The target is NADH-quinone oxidoreductase subunit C from the Terrabacteria group, possibly a single domain of it.

Target sequence: MSECAEQCIAIVREEYDGEILESGTMGQYEVVFSVPAEQIVQFATYIAKRGWWHLATITGQDLGEEIQMLYHFNAEEPPAVTIKAAVPKSDPRLPSITPQLPAATMYEREIFDLLGVQFEGHPRLERLVLSDDWPEGVYPLRLEELAKQAERDEEEKA

Starting minibinder: QRRRRRRRARLLRRILLRHIRYYLELAKSNSNDDKTAPRVRQNLRQLIIALKRFAKHDDDNEEVKEIIEEVEEEEKALQ

Predicted starting complex, target first:
Amino acid sequence: MSECAEQCIAIVREEYDGEILESGTMGQYEVVFSVPAEQIVQFATYIAKRGWWHLATITGQDLGEEIQMLYHFNAEEPPAVTIKAAVPKSDPRLPSITPQLPAATMYEREIFDLLGVQFEGHPRLERLVLSDDWPEGVYPLRLEELAKQAERDEEEKA
Amino acid sequence: QRRRRRRRARLLRRILLRHIRYYLELAKSNSNDDKTAPRVRQNLRQLIIALKRFAKHDDDNEEVKEIIEEVEEEEKALQ
């Protein structure tokens, strides 16, 4: 398993013509690549064509100054591939992969709702979960919202 | 309206629970990996916080109780 994951990294680094910021294994079953946000379409398309055709989900995390997206791809056999791309929290935008990989349609809309990331070129980037009466600027997975819950928990202990 | 807020809470809860379950499967598959387990647990904690803040609408939510217990069980596996 880990030999296959290391071989996967070597093959991708040899074949892919763009920039890979970091790569590594995540346990026995996952390989991780970090790429510049502006290359996300190019790299995700390459990964899908190379055999990781199944986009299982997209997740995201507020890191403070950046918001990080994680694109989780599967093949028929291990390892899975995770692509990381980060954008500035002050201007959180990157190209949508949906035009090339339509399975991303709803996943990108989820991240738009949860973290406020703009996916440029998405055919229908509208609120998916949060309705029109949801407060503007309130994103459930941003650190400022998580901190408000922590304050509430401390008050309940008092 | 009250019905819109309740429907929104249910939809958000469903999405957050799906993400939590995805990360729980990752944690179970990689439970002894020093690199994977800390990152996955951090993400699970953040998702649980968001669930409590925005998606826990009523007290009688068995799925929320079950998933919180499952996350706690996964963390105990290191002891």

Every structure and every effect on binding described here is computed, not measured.

I only have budget for mutants that improve binding. Does L11→W + S29→L qualify?

Prediction: It doesn't; binding goes down. Both residues sit on the binder's first helix, where L11 grazes target V129 and S29 grazes target Y29. The mutant cannot be placed reliably, so the cause is unclear. The starting design remains the running best.

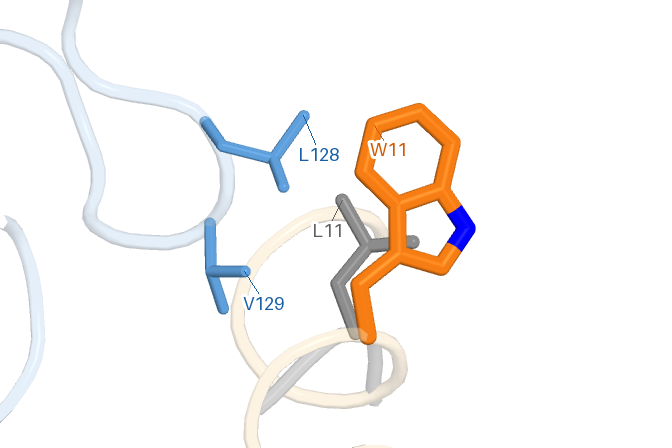
L11→W beside target L128 and V129, with the old side chain gray, the new one orange and target residues blue. Only one of the repeated predictions is pictured each time, with dashes for its possible hydrogen bonds; the description keeps to bonds found in a majority of the models.

Does F54→A weaken or strengthen binding to the target?

Prediction: It weakens it. F54, on the binder's second helix, rests against target W134, V138, P140 and E145. The alanine mutant has no dependable placement, plausibly because a methyl group cannot cover this largely hydrophobic patch.

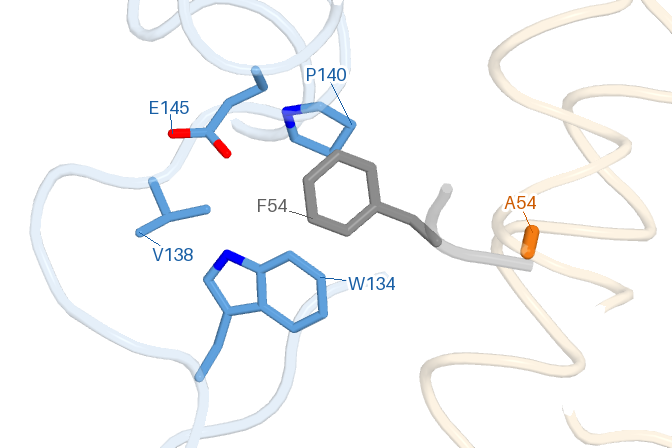
F54→A, laid onto the earlier pose, with target W134, V138, P140 and E145.

Does L11→W + R18→N + H19→V confer improved recognition of the target?

Prediction: No, recognition worsens sharply. On the first helix, R18 leans on target Y107 and forms a salt bridge with target E110, while H19 touches target T59 and hydrogen-bonds to E110. The mutant's position is uncertain. Losing these partners for a carboxylate is a likely cost, though L11→W may share the blame.

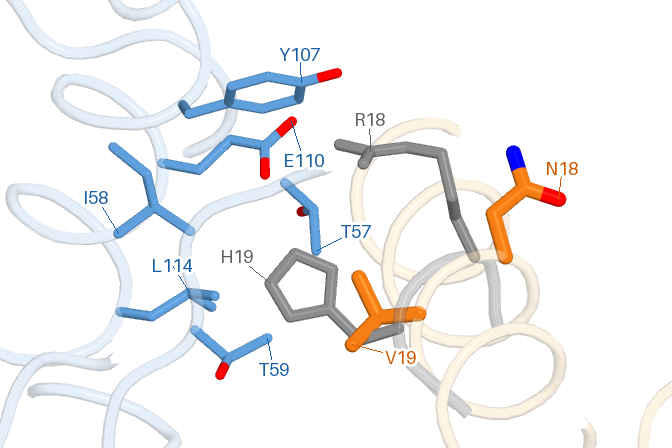
R18→N and H19→V, laid onto the earlier pose, near target T57, T59, Y107 and E110.

Could I trouble you to assess whether R8→I + L47→P + R53→Q makes a better or a worse binder?

Prediction: A worse binder. In the running best, R8 on the first helix pairs with target D133, while on the second, L47 touches target L141 and R53 pairs with target E145. No trustworthy complex emerges. Both salt bridges become impossible and proline tends to break helices, but these effects cannot be separated.

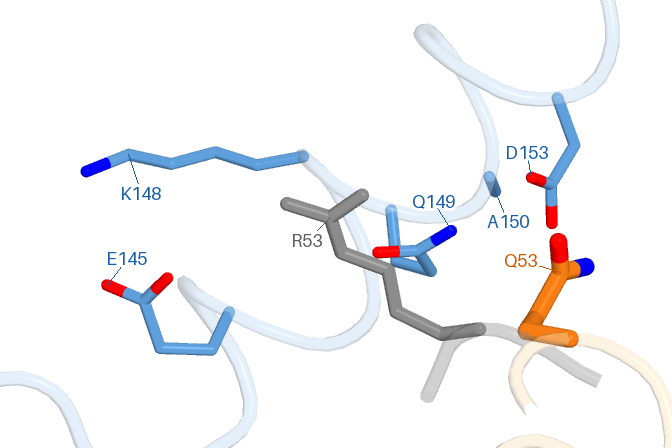
R53→Q near target E145, K148 and Q149.

Is the F54→Y mutant a weaker or stronger partner for the target?

Prediction: Weaker, it appears, and its placement is again uncertain. Tyrosine keeps the ring but adds a hydroxyl. Taken with the alanine result, this suggests that the patch around target W134 prefers a side chain that is both large and nonpolar.

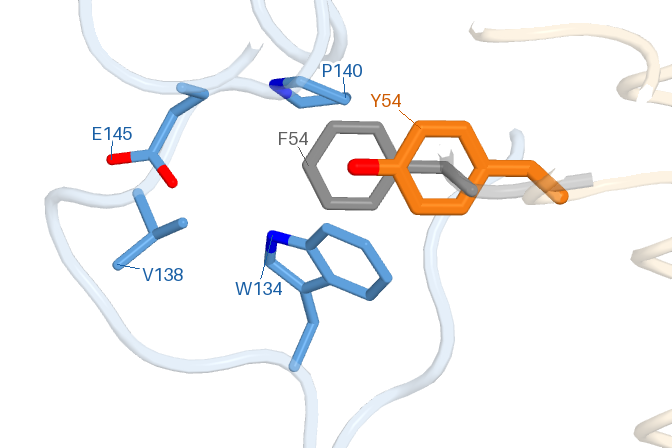
F54→Y with target W134, V138, P140 and E145.

With a budget for improvements only, does R53→A qualify?

Prediction: It doesn't; binding is about flat. Alanine gives up the salt bridge and backbone hydrogen bond to target E145 but still touches target Q149. It also removes a positive charge near target R152, which may offset the loss. The starting design stays the running best.

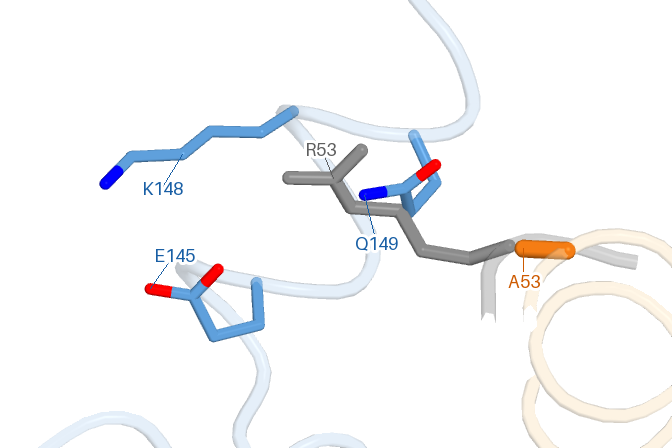
R53→A with target E145, K148 and Q149.

Does Q1→E + R8→M + D33→Y weaken or strengthen binding?

Prediction: Neither; it's roughly steady. At the binder's tip, Q1 brushes target D133, whereas E1 has no lasting contact. M8 lies against target L130 and S131 without arginine's polar bonds. In the binder's loop, Y33 trades a backbone hydrogen bond to target G27 for contact with target G24. The lost bonds seem dispensable, or compensated.

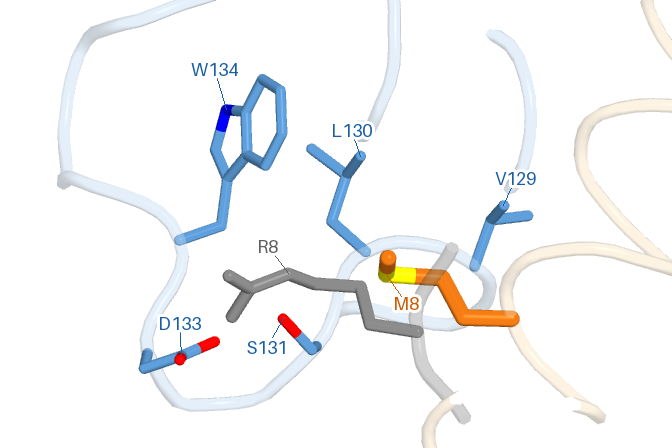
R8→M with target L130, S131, D133 and W134.

Does N30→M + Q42→T + I49→F improve recognition of the target?

Prediction: No, recognition worsens. N30 on the first helix skims target residues 26 to 29, and Q42 on the second skims target Q61. I49 sits against target L146 and Q149, where a rigid ring might fit poorly, but without a credible model of the complex that is only a guess.

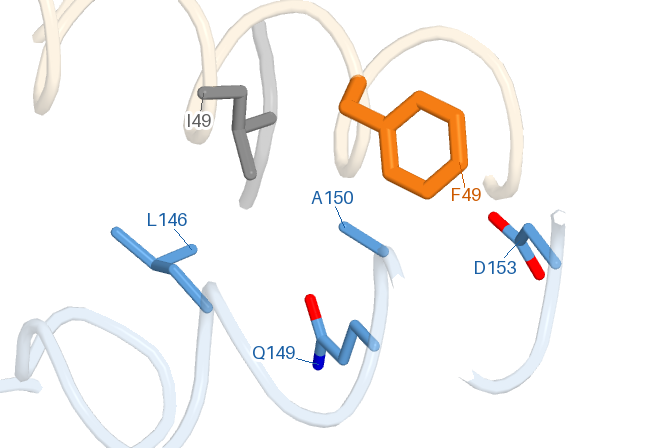
I49→F near target L146, Q149, A150 and D153.

Would you say R39→Q makes a better or a worse binder?

Prediction: A better binder. R39, on the second helix, holds its positive charge close to target K84. Neutral glutamine instead hydrogen-bonds to target Q61, Q68 and K84, so a likely repulsion becomes a polar network. Binder R18 also gains a hydrogen bond to target T57. This mutant becomes the running best.

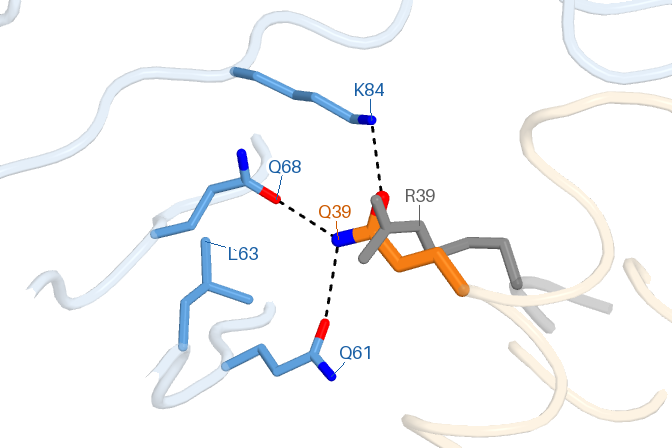
R39→Q with target Q61, Q68 and K84.

Is the E25→R + N43→Y mutant a weaker or stronger partner?

Prediction: Weaker, it appears. On the first helix, position 25 goes from no stable contact to a salt bridge with target E30. On the second, Y43 swaps asparagine's hydrogen bond to target Q61 for one to the backbone of target G60, and reaches target L146. The binder shifts, and these attractive contacts do not explain the decline.

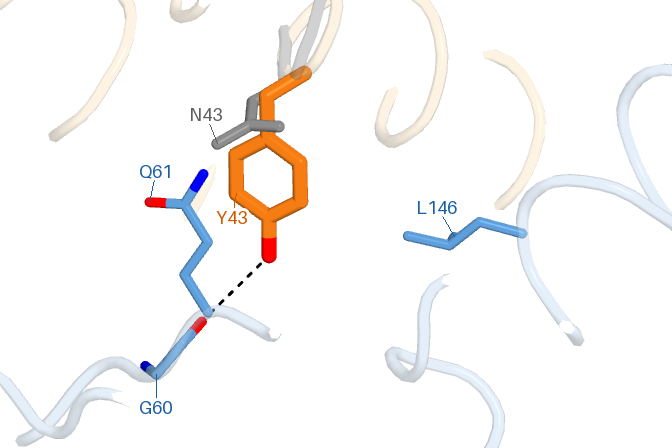
N43→Y, with the old binder laid onto the new pose, near target G60, Q61 and L146.

If I can only pay for better binding, does L11→Y + Y23→F + A50→L qualify?

Prediction: It doesn't; binding goes down. Y11 touches target V129, as leucine does. F23, on the first helix, loses tyrosine's hydrogen bond to target T59 and settles against target Q61. L50, on the second, meets target L141 and L146, which alanine hardly reaches. The binder moves too, and no single substitution can be blamed.

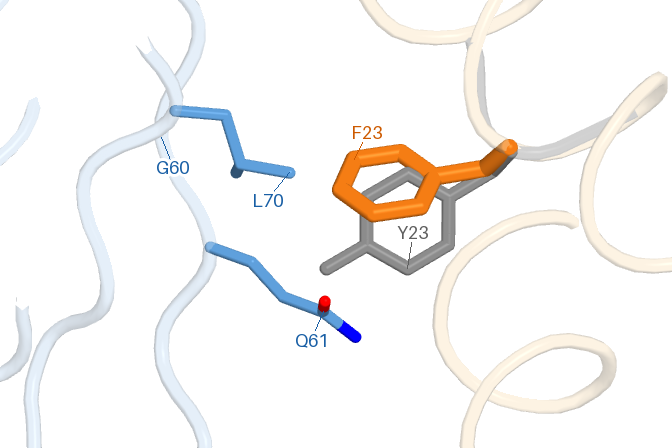
Y23→F, with the old binder laid onto the new pose, near target G60, Q61 and L70.

Does Q46→L weaken or strengthen binding?

Prediction: It weakens it greatly. Q46, on the second helix, hydrogen-bonds to target Q61 and touches target L146. Leucine keeps L146 and adds target L143 but cannot make the bond, and binder R18 loses its hold on target T57 and Y107. Extra hydrophobic contact seems a poor exchange for the amide in this pose.

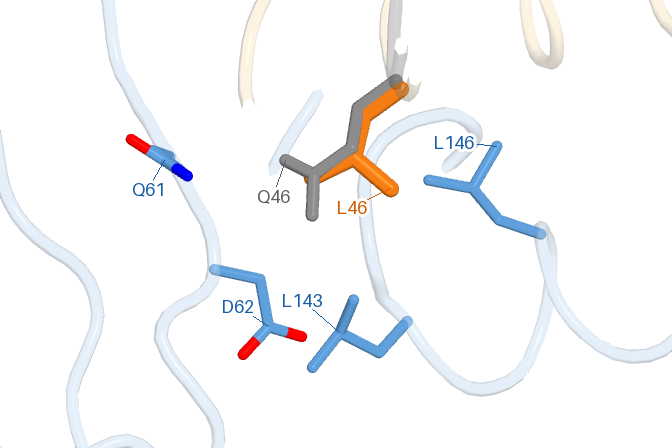
Q46→L with target Q61, L143 and L146.

Does R53→K confer improved recognition?

Prediction: No, recognition worsens. Lysine keeps the salt bridge to target E145 but loses the hydrogen bond to its backbone, and binder F54 loses touch with E145. Yet alanine, without either bond, is tolerated in the starting design. Perhaps a positive charge near target K148 and R152 only pays its way with arginine's additional contacts.

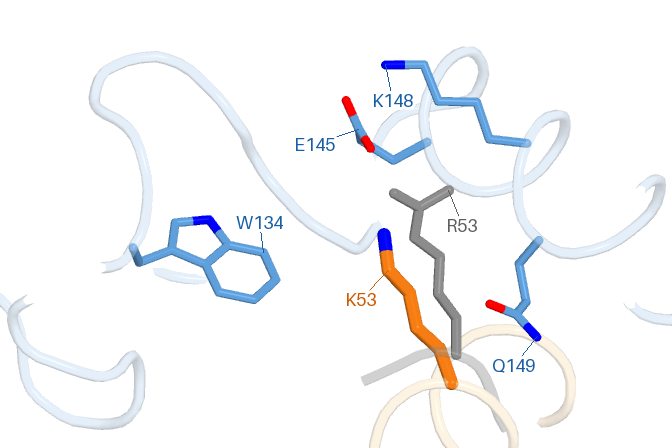
R53→K with target E145, K148 and Q149.

Could you assess whether A9→N + N43→Y + A50→L makes a better or a worse binder?

Prediction: A better binder. Position 9, on the first helix, has no persistent contact before or after. Y43 again bonds to the backbone of target G60 and lies against target Q61 and L146, while L50 now meets target Q149. The binder shifts, bringing its L11 onto target L128 and its L12 onto target L114. N43→Y and A50→L each appear in an earlier losing mutant, so context evidently matters. All three substitutions enter the running best.

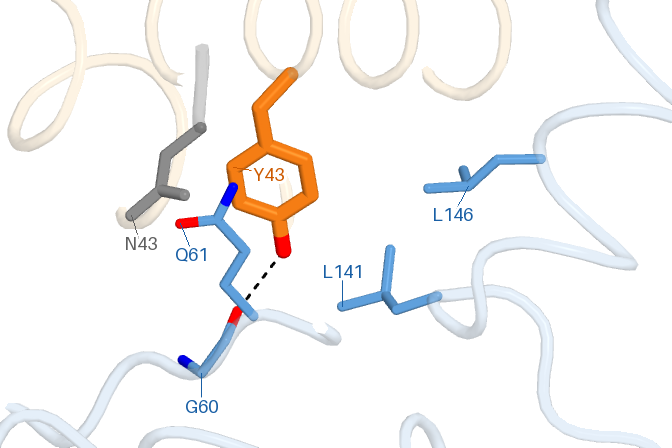
N43→Y with target G60, Q61, L141 and L146.

Is the Y23→Q mutant a weaker or stronger partner?

Prediction: Much weaker, it appears. In the running best, Y23 lies against target Q61 and L70. Glutamine gives these up for a hydrogen bond to target T59, and neighboring binder Y22 loses target M26 and E30. The ring's bulk probably matters more here than that bond.

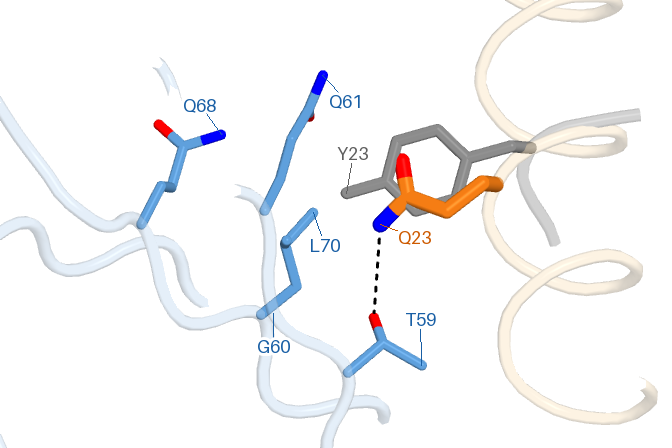
Y23→Q with target T59, Q61 and L70.

On my improvements-only budget, does Y43→F qualify?

Prediction: It doesn't; binding is about flat. Phenylalanine loses the hydrogen bond to target G60 but stays against target Q61 and L146, suggesting that the hydroxyl contributes little. The running best keeps tyrosine.

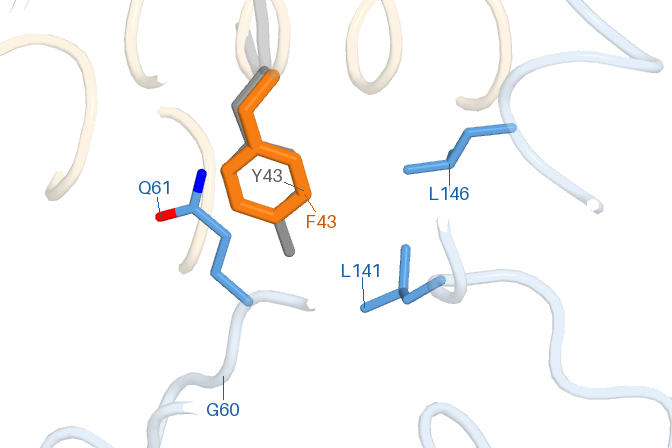
Y43→F with target G60, Q61 and L146.

Does L26→R weaken or strengthen binding?

Prediction: It weakens it greatly. Binder L26, on the first helix, nestles against target M26. The arginine mutant finds no convincing position, possibly because it brings a charge into a hydrophobic contact, with target K84 nearby.

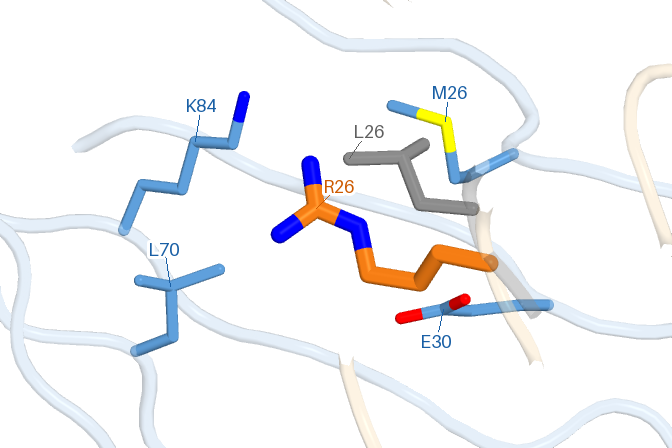
L26→R near target M26, E30, L70 and K84.

Does R8→K + I15→V confer improved recognition?

Prediction: Yes, recognition improves. R8 in the running best simply rests along target V129, L130 and S131. K8 keeps V129, hydrogen-bonds to the L130 backbone and forms a salt bridge with target D132, while binder R5 gains one with target D133. On the same helix, the smaller V15 keeps target E110 and L114 but lets go of V129. The charge pairing may help, though neither substitution is tested alone. Both are carried forward.

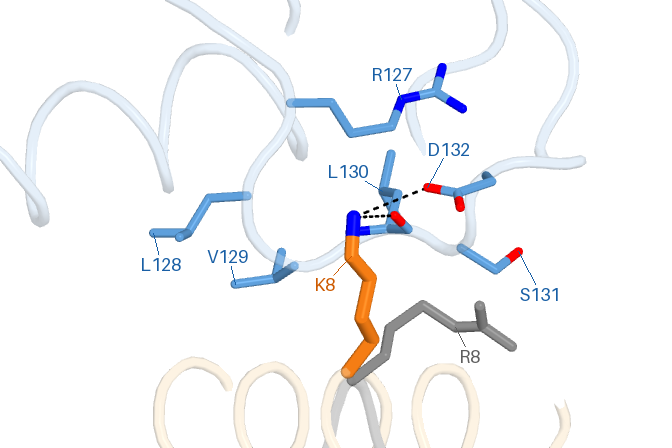
R8→K with target V129, L130, S131 and D132.

That mutant is the overall best, combining R8→K + A9→N + I15→V + R39→Q + N43→Y + A50→L. It is predicted to bind far better than the start, with a confidently modelled interface.

Final sequence: QRRRRRRKNRLLRRVLLRHIRYYLELAKSNSNDDKTAPQVRQYLRQLIILLKRFAKHDDDNEEVKEIIEEVEEEEKALQ

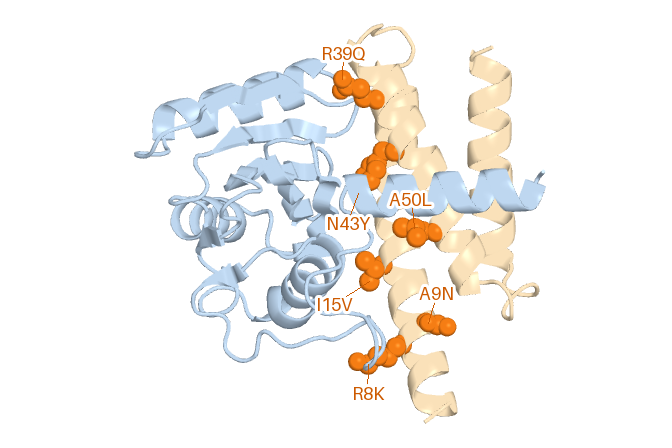
The final complex, with the target pale blue, the binder pale orange and side chains that differ from the start as orange spheres.

What does this target want from a binder? Along the first helix, the predictions favor positive side chains at 4, 5 and 8 facing target D132 and D133, and aliphatic ones at 11, 12 and 15 against target L114 and V129. They favor keeping R18 for target E110, H19 beside target T59, aromatic rings at 22 and 23 over the target's strands, and leucine at 26 against target M26.

Along the second helix, they favor glutamine over arginine at 39, although its bonds are no longer evident in the final model. Glutamine at 46 is likewise preferred to leucine, though it ends up touching only target L146. The best design presents a ring at 43 to target Q61 and L146, aliphatic side chains at 49 and 50 to target Q149, and phenylalanine at 54 to target W134.

The predictions argue against positive charge at 26 or 39, lysine at 53, replacing the ring at 23 with glutamine, and shrinking or hydroxylating F54. An added hydrogen bond or salt bridge is no guarantee of better predicted binding, particularly when the whole binder shifts.